An arginine on a strand of the Corynebacterium peptide ABC transporter marked this site, which also took in an aspartate-rich helix and neighboring loops. The binder was an antibody Fv with a heavy chain (HC) and a light chain (LC). Nothing was assayed: all structures and effects on binding were a model's predictions.

Target: MALERLTVKLHDGAVFYFNAGAALGDPSSRLDLLRDAVDTDSLFRSPDINGNMRQFLGSEVSNYHLD

Starting design: VH: QVQLQQSGPRLVRPSQTLSLTCAISGDSITKKGIVWSWIRQSPSRGLEWLGRTLLGKRRRDDYAVSVKSRITVNPDTSRNQFTLQLNSVTPEDTALYYCARSDSKTSPFGGAFDYWGQGTLVTVSS VL: QSALTQPASVSGSPGQSITISCTGTSSDVGDYFYVSWYQQHPDKAPKVLLYENKPVNSGVSSRFSGSKSGNTASLTISGLQAEDQADYHCSSDTGSRTVVFGGGTKLTVL

Numbering is sequential along each chain, and residues without an HC or LC prefix belong to the target. At the start, HC Pro108 and LC Tyr34 lay against that arginine, Arg45, while HC Ser104 paired with the backbone of Leu43. Along the helix, HC Phe109 rested on Leu33, HC Arg60 and LC Arg97 formed salt bridges to Asp36, and HC Arg58 formed one to Asp39. Each mutant was compared with the template, meaning the best design up to that point.

## Mutant 1: HC Ser107Pro

With HC Ser107Pro in CDR-H3, the Fv was predicted to bind far worse, and the starting design remained the template. The serine had no stable target contact, and the mutant could not be placed reliably. Proline removes a backbone NH and restricts the chain, so a second one beside HC Pro108 may have distorted the loop.

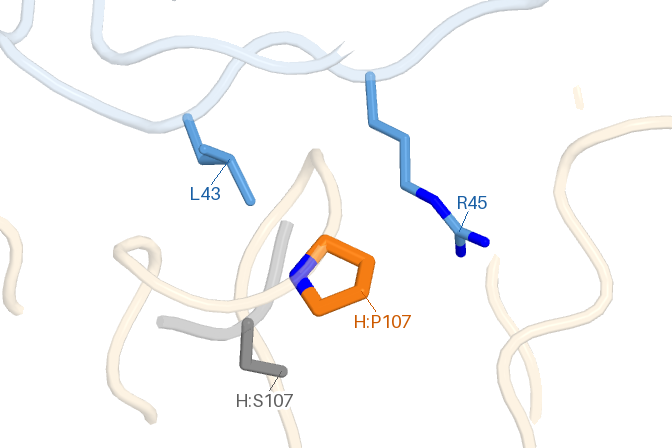
HC Ser107Pro near Leu43 and Arg45, with the old side chain gray, the new one orange and target residues blue. In every panel, a dashed line is a polar contact in that particular model; some don't hold up in repeat predictions, and the text doesn't count them.

## Mutant 2: CDR-H1, H2 and L3

HC Gly33Tyr, HC Arg60His, LC Ser96Val and LC Arg97Asn together brought a large predicted loss and were discarded. The glycine had grazed Thr40 and Asp41, the serine had rested on Pro27, and both arginines had paired with Asp36. No dependable complex emerged. Removing positive charge opposite the acidic helix was a plausible cause, though no mutation was isolated.

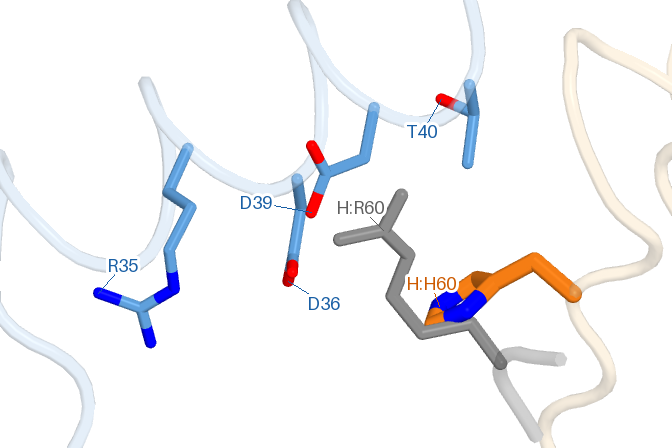
HC Arg60His with Arg35, Asp36, Asp39 and Thr40.

## Mutant 3: HC Gly56Glu

The CDR-H2 mutant HC Gly56Glu was predicted to bind far worse and was dropped. Glycine had only brushed Asp39 and Thr40, and the glutamate's position was uncertain. A carboxylate near Asp39 may have been repelled, or the loop may have needed glycine's backbone freedom.

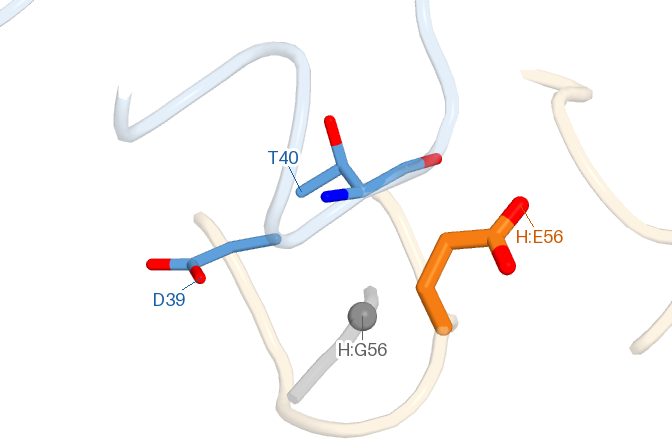
HC Gly56Glu beside Asp39 and Thr40.

## Mutant 4: HC Ser104Gln

HC Ser104Gln, in CDR-H3, gave a large predicted loss, leaving the template unchanged. The serine's backbone had hydrogen-bonded to that of Leu43, whereas the mutant found no convincing placement. Backbone pairing holds two chains close, which probably left too little room for glutamine.

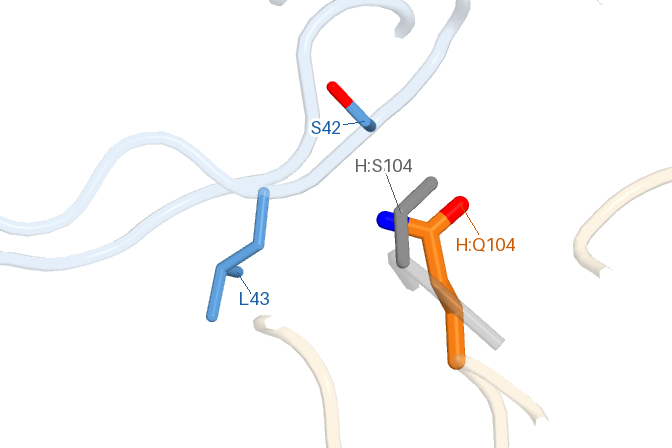
HC Ser104Gln with Ser42 and Leu43.

## Mutant 5: LC Tyr51Phe

The framework mutation LC Tyr51Phe left predicted binding about the same and was not kept. Tyrosine's glancing contact with Arg45 disappeared, as did the contact of LC Ser96 with Pro27. Neither seemed to contribute much in this template.

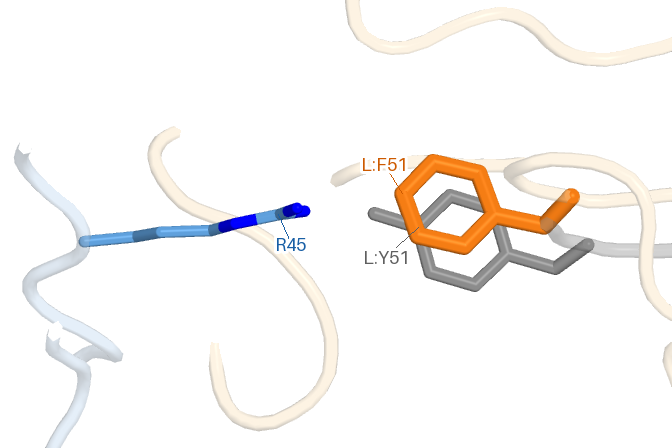
LC Tyr51Phe near Arg45.

## Mutant 6: CDR-H1 and H3

The combination of HC Thr30Ser, HC Ser104Ala, HC Lys105Arg and HC Thr106Ile was predicted to bind better and became the template. In CDR-H3, HC Ala104 kept the backbone bond to Leu43 and added packing against Ser42. HC Ile106 made a backbone hydrogen bond to Arg45, where threonine had only skimmed Leu43 and Arg45. HC Arg105 stayed against Leu57 but gave up lysine's salt bridge and hydrogen bond to Asp41. In CDR-H1, HC position 30 had no lasting contact before or after.

A closer fit along the strand may have outweighed the lost charge pair, but the gain could not be assigned to any one mutation.

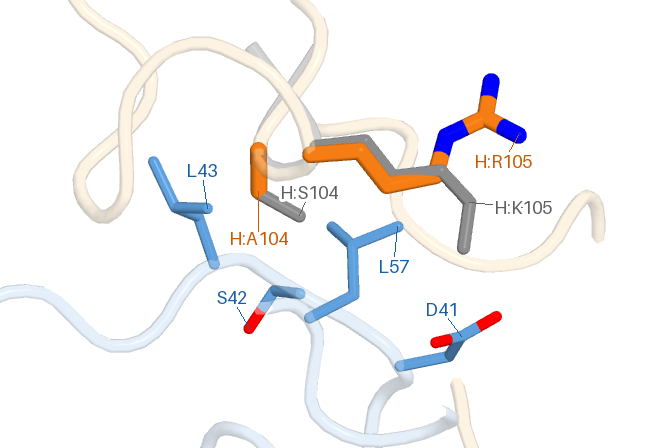
HC Lys105Arg and HC Ser104Ala with Asp41, Ser42, Leu43 and Leu57.

## Mutant 7: LC Gly95Thr

LC Gly95Thr, in CDR-L3, was predicted to bind about as well as the template, which stayed in place. Glycine had lightly touched Asp26, while threonine sat against Gly25 and hydrogen-bonded to its backbone. The new bond may merely have repaid the cost of stripping water from the polar groups.

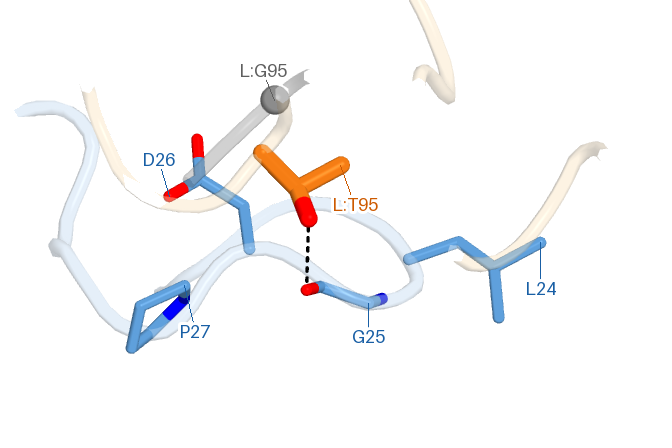
LC Gly95Thr with Leu24, Gly25, Asp26 and Pro27.

## Mutant 8: CDR-H2, H3 and L1

Combining HC Arg60Lys, HC Ala104Val, LC Gly30Tyr and LC Tyr34Ser produced a large predicted loss, and none was retained. In the template, HC Arg60 bridged Asp36 and Asp39, HC Ala104 met Ser42 and Leu43, LC Tyr34 lay on Arg45, and LC Gly30 had no regular partner. The mutant's contacts could not be established. Lysine's smaller charged group, valine's branching or the missing aromatic ring could each have contributed.

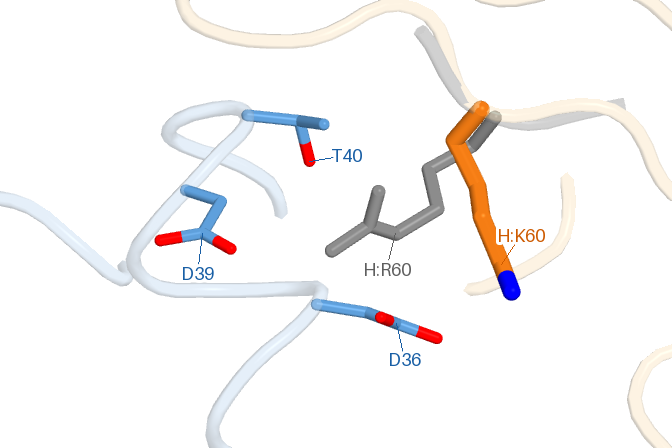
HC Arg60Lys with Asp36, Asp39 and Thr40.

## Mutant 9: LC Asp31Gly

In CDR-L1, LC Asp31Gly made little predicted difference and was not adopted. The aspartate's faint contacts with Pro47 and Met53 vanished. Meanwhile Arg45 lost a hydrogen bond from LC Tyr51 and gained a salt bridge with LC Glu52, an exchange that may have balanced out.

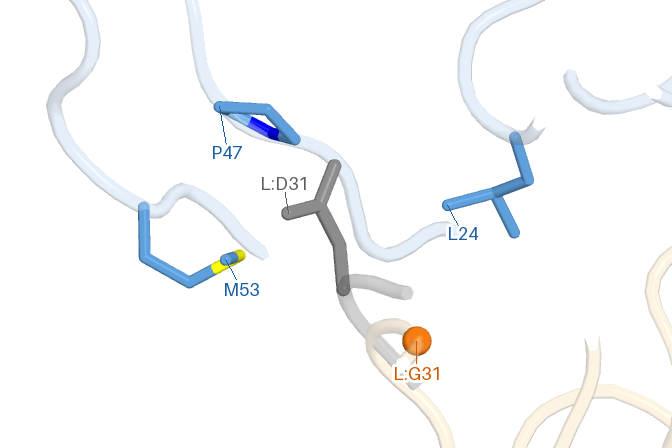
LC Asp31Gly near Leu24, Pro47 and Met53.

## Mutant 10: CDR-H2, H3 and L3

A mutant carrying HC Leu54Ala, HC Ala104Gly, HC Arg105Lys and LC Ser96Thr was predicted to bind worse and was set aside. HC Ala54 still reached Thr40, and HC Gly104 kept the Leu43 backbone bond but lost the packing on Ser42. LC Thr96 brushed only Pro27, where serine had also skimmed Gly25 and Asp26. HC Lys105 held Leu57 and recovered its bonds to Asp41, yet that did not rescue the set. Smaller side chains and a looser CDR-H3 were possible causes.

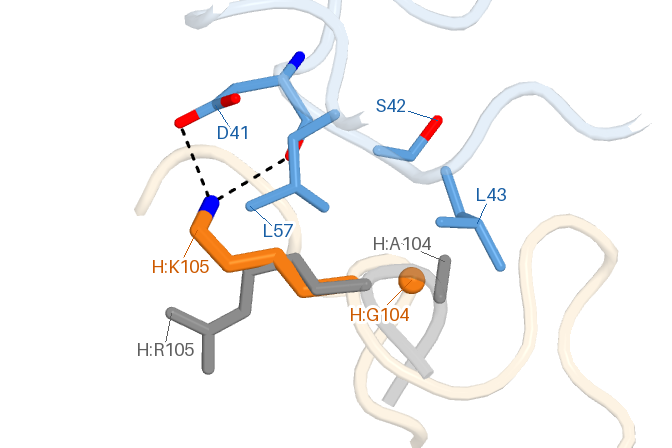
HC Arg105Lys and HC Ala104Gly with Asp41, Ser42, Leu43 and Leu57.

## Mutant 11: LC Asn53Gly

LC Asn53Gly, in CDR-L2, was a predicted loss, so the template stood. Neither residue steadily engaged the target. Elsewhere, LC Asp31 gained a salt bridge with Arg30 and LC Tyr32 settled on Leu33, so the contacts did not explain the result. Glycine may have made the loop too flexible.

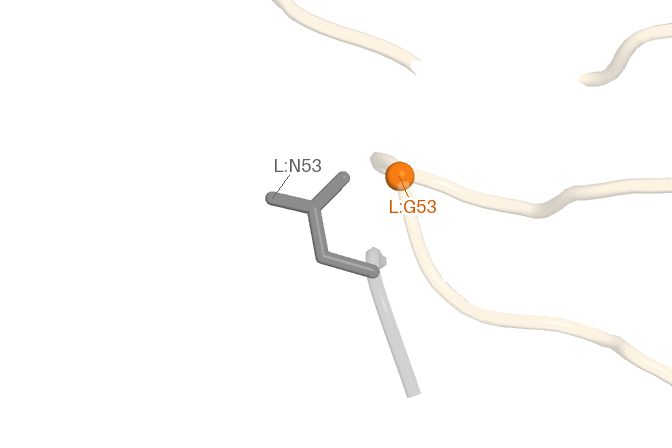
LC Asn53Gly, with no target residue near enough to draw.

## Mutant 12: HC Ser107Pro

HC Ser107Pro, now in the revised CDR-H3 of mutant 6, was again predicted to bind far worse and was rejected. As before, serine had no persistent contact and the proline mutant had no trustworthy placement. Changing the preceding residues apparently did not help the loop accommodate proline.

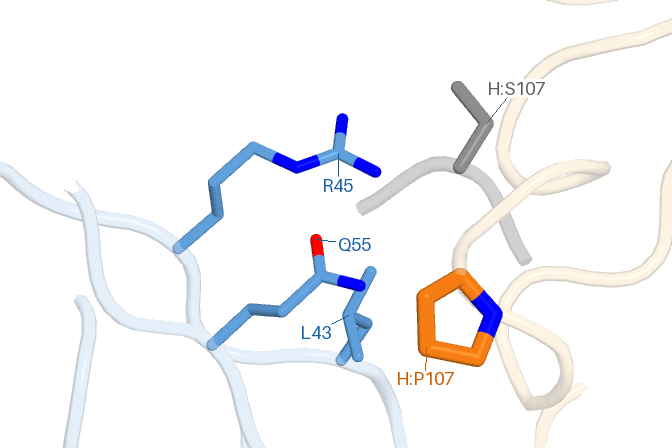
HC Ser107Pro laid onto the earlier design's pose, with Leu43, Arg45 and Gln55.

## Mutant 13: LC Gly95Asn

The CDR-L3 mutation LC Gly95Asn yielded a predicted gain and entered the template. Like glycine, asparagine only grazed Asp26, so contacts offered no explanation. Threonine had engaged this target loop more directly without a predicted benefit. Asparagine tolerates glycine-like backbone angles better than threonine does, and perhaps steadied CDR-L3 without straining it.

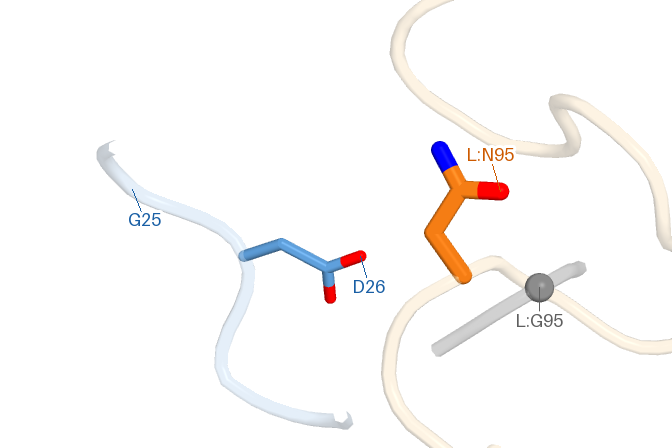
LC Gly95Asn beside Gly25 and Asp26.

## Mutant 14: HC Ser107Pro

On the template containing LC Asn95, HC Ser107Pro once more caused a large predicted loss and was discarded. Serine still lacked a stable partner, and the mutant complex was again uncertain. The same result in different backgrounds pointed to a requirement of the CDR-H3 loop itself.

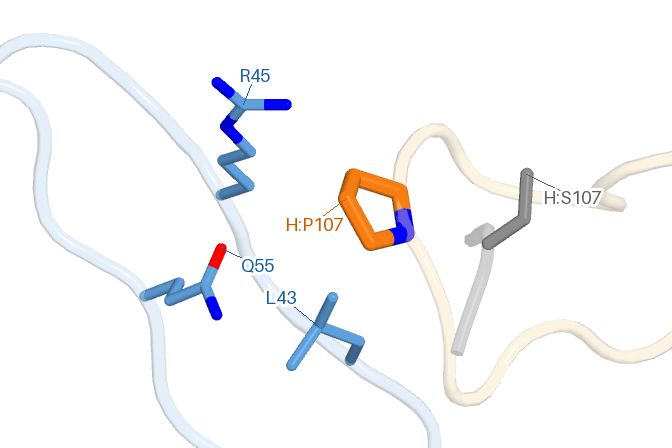
HC Ser107Pro near Leu43, Arg45 and Gln55.

## Mutant 15: HC Lys32Leu

HC Lys32Leu, in CDR-H1, was predicted to bind worse and was not carried forward. Both side chains lay against Asp41, and HC Arg58 gained a salt bridge to Asp36. Even without a salt bridge of its own, lysine probably suited this acidic surface better than a nonpolar leucine did.

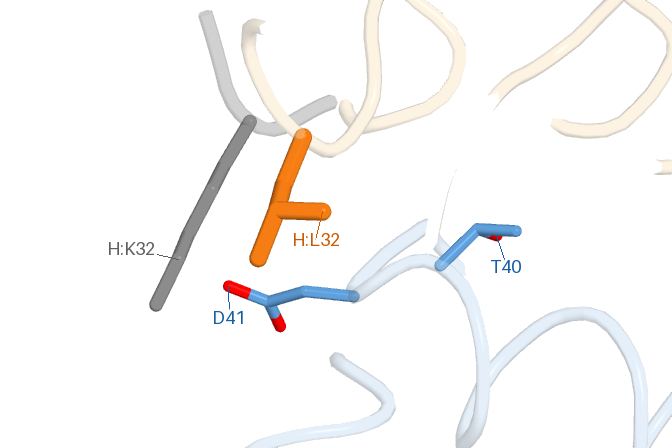
HC Lys32Leu with Thr40 and Asp41.

## Mutant 16: LC Ser96Thr

Tried alone, LC Ser96Thr in CDR-L3 gave a predicted loss and was dropped. Serine had no consistent contact in this template, and threonine just reached Pro27, while LC Asp31 lost its packing against Pro47. The branched side chain may have shifted how the light-chain loops sat.

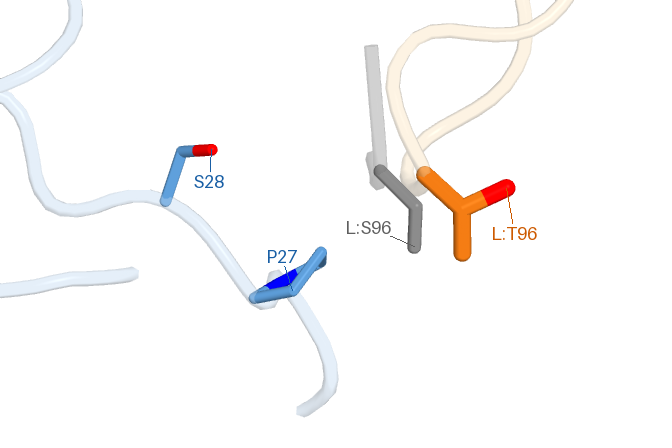
LC Ser96Thr near Pro27 and Ser28.

## Mutant 17: LC Arg97Tyr

With LC Arg97Tyr in CDR-L3, the Fv was predicted to bind far worse, and the template kept its arginine. That residue had lain against Asp32 and Leu33 and formed salt bridges with Asp32 and Asp36. Tyrosine hydrogen-bonded to Asp26 and rested on Asp26, Pro27 and Leu33. These neutral contacts apparently could not replace charge pairing with the helix.

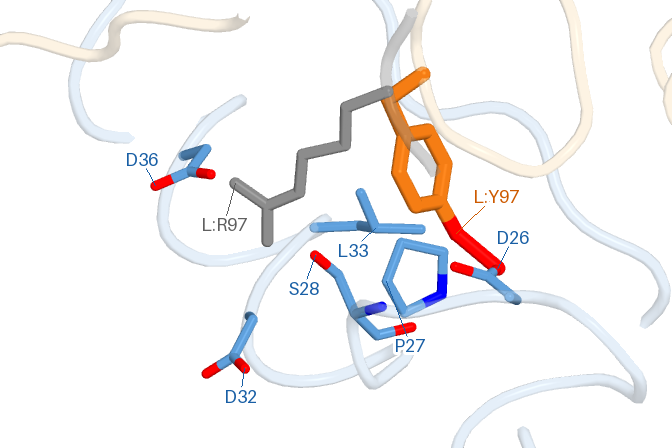
LC Arg97Tyr with Asp26, Pro27, Asp32, Leu33 and Asp36.

## Mutant 18: HC Val35Ala

HC Val35Ala, in CDR-H1, brought a predicted gain and was kept. Neither residue had a steady target contact, although LC Asp31 gained packing against Met53. The effect was presumably indirect, with the smaller side chain perhaps letting nearby loops settle differently.

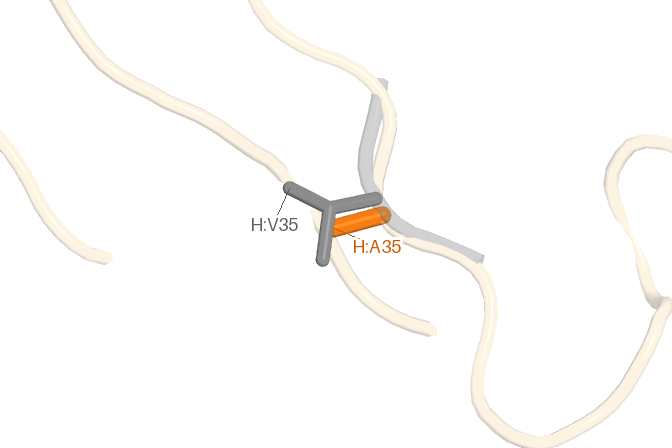
HC Val35Ala, with no target residue close enough to show.

## The resulting design

Mutant 18 was the best overall, carrying HC Thr30Ser, HC Val35Ala, HC Ser104Ala, HC Lys105Arg, HC Thr106Ile and LC Gly95Asn. It was predicted to bind far better than the start, although confidence in its modelled interface was only moderate.

Final design: VH: QVQLQQSGPRLVRPSQTLSLTCAISGDSISKKGIAWSWIRQSPSRGLEWLGRTLLGKRRRDDYAVSVKSRITVNPDTSRNQFTLQLNSVTPEDTALYYCARSDARISPFGGAFDYWGQGTLVTVSS VL: QSALTQPASVSGSPGQSITISCTGTSSDVGDYFYVSWYQQHPDKAPKVLLYENKPVNSGVSSRFSGSKSGNTASLTISGLQAEDQADYHCSSDTNSRTVVFGGGTKLTVL

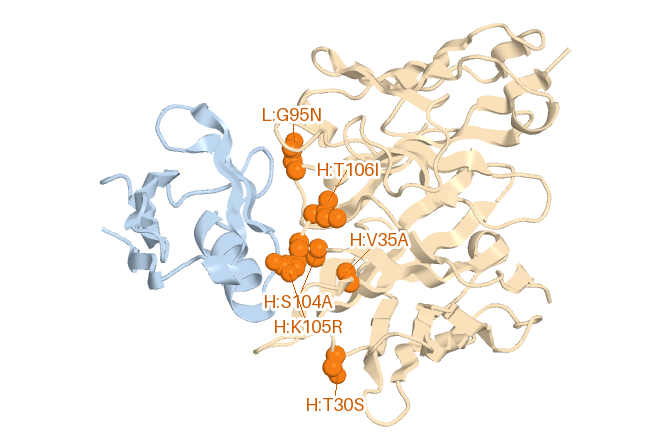
The whole final complex, with the target pale blue, the binder pale orange and side chains that differ from the start as orange spheres.

Along the helix, the predictions favored positive side chains, with LC Arg97 and HC Arg60 paired to Asp36 and HC Lys32 beside nearby Asp41. Single mutations supported LC Arg97 and HC Lys32, whereas HC Arg60 was changed only in combinations. HC Phe109 and HC Leu54 supplied nonpolar packing on Leu33 and Thr40, and the backbones of HC Gly33 and HC Lys57 bonded to Thr40 and Asp39. The helix was not uniformly acidic, however, and HC Arg58 ended up near the like charge of Arg35.

Along the strands, they favored backbone hydrogen bonds from a small HC Ala104 to Leu43 and from HC Ile106 to Arg45, with the long HC Arg105 against Leu57. HC Pro108, LC Tyr32, LC Tyr34 and LC Tyr51 surrounded Arg45. They also preferred alanine to valine at HC position 35, and asparagine at LC position 95, which finally lay against Leu24.

The predictions argued against proline at HC position 107, bulk at HC position 104, glutamate at HC position 56, glycine at LC position 53, threonine at LC position 96, and trading the positive charges that faced the aspartates for neutral packing.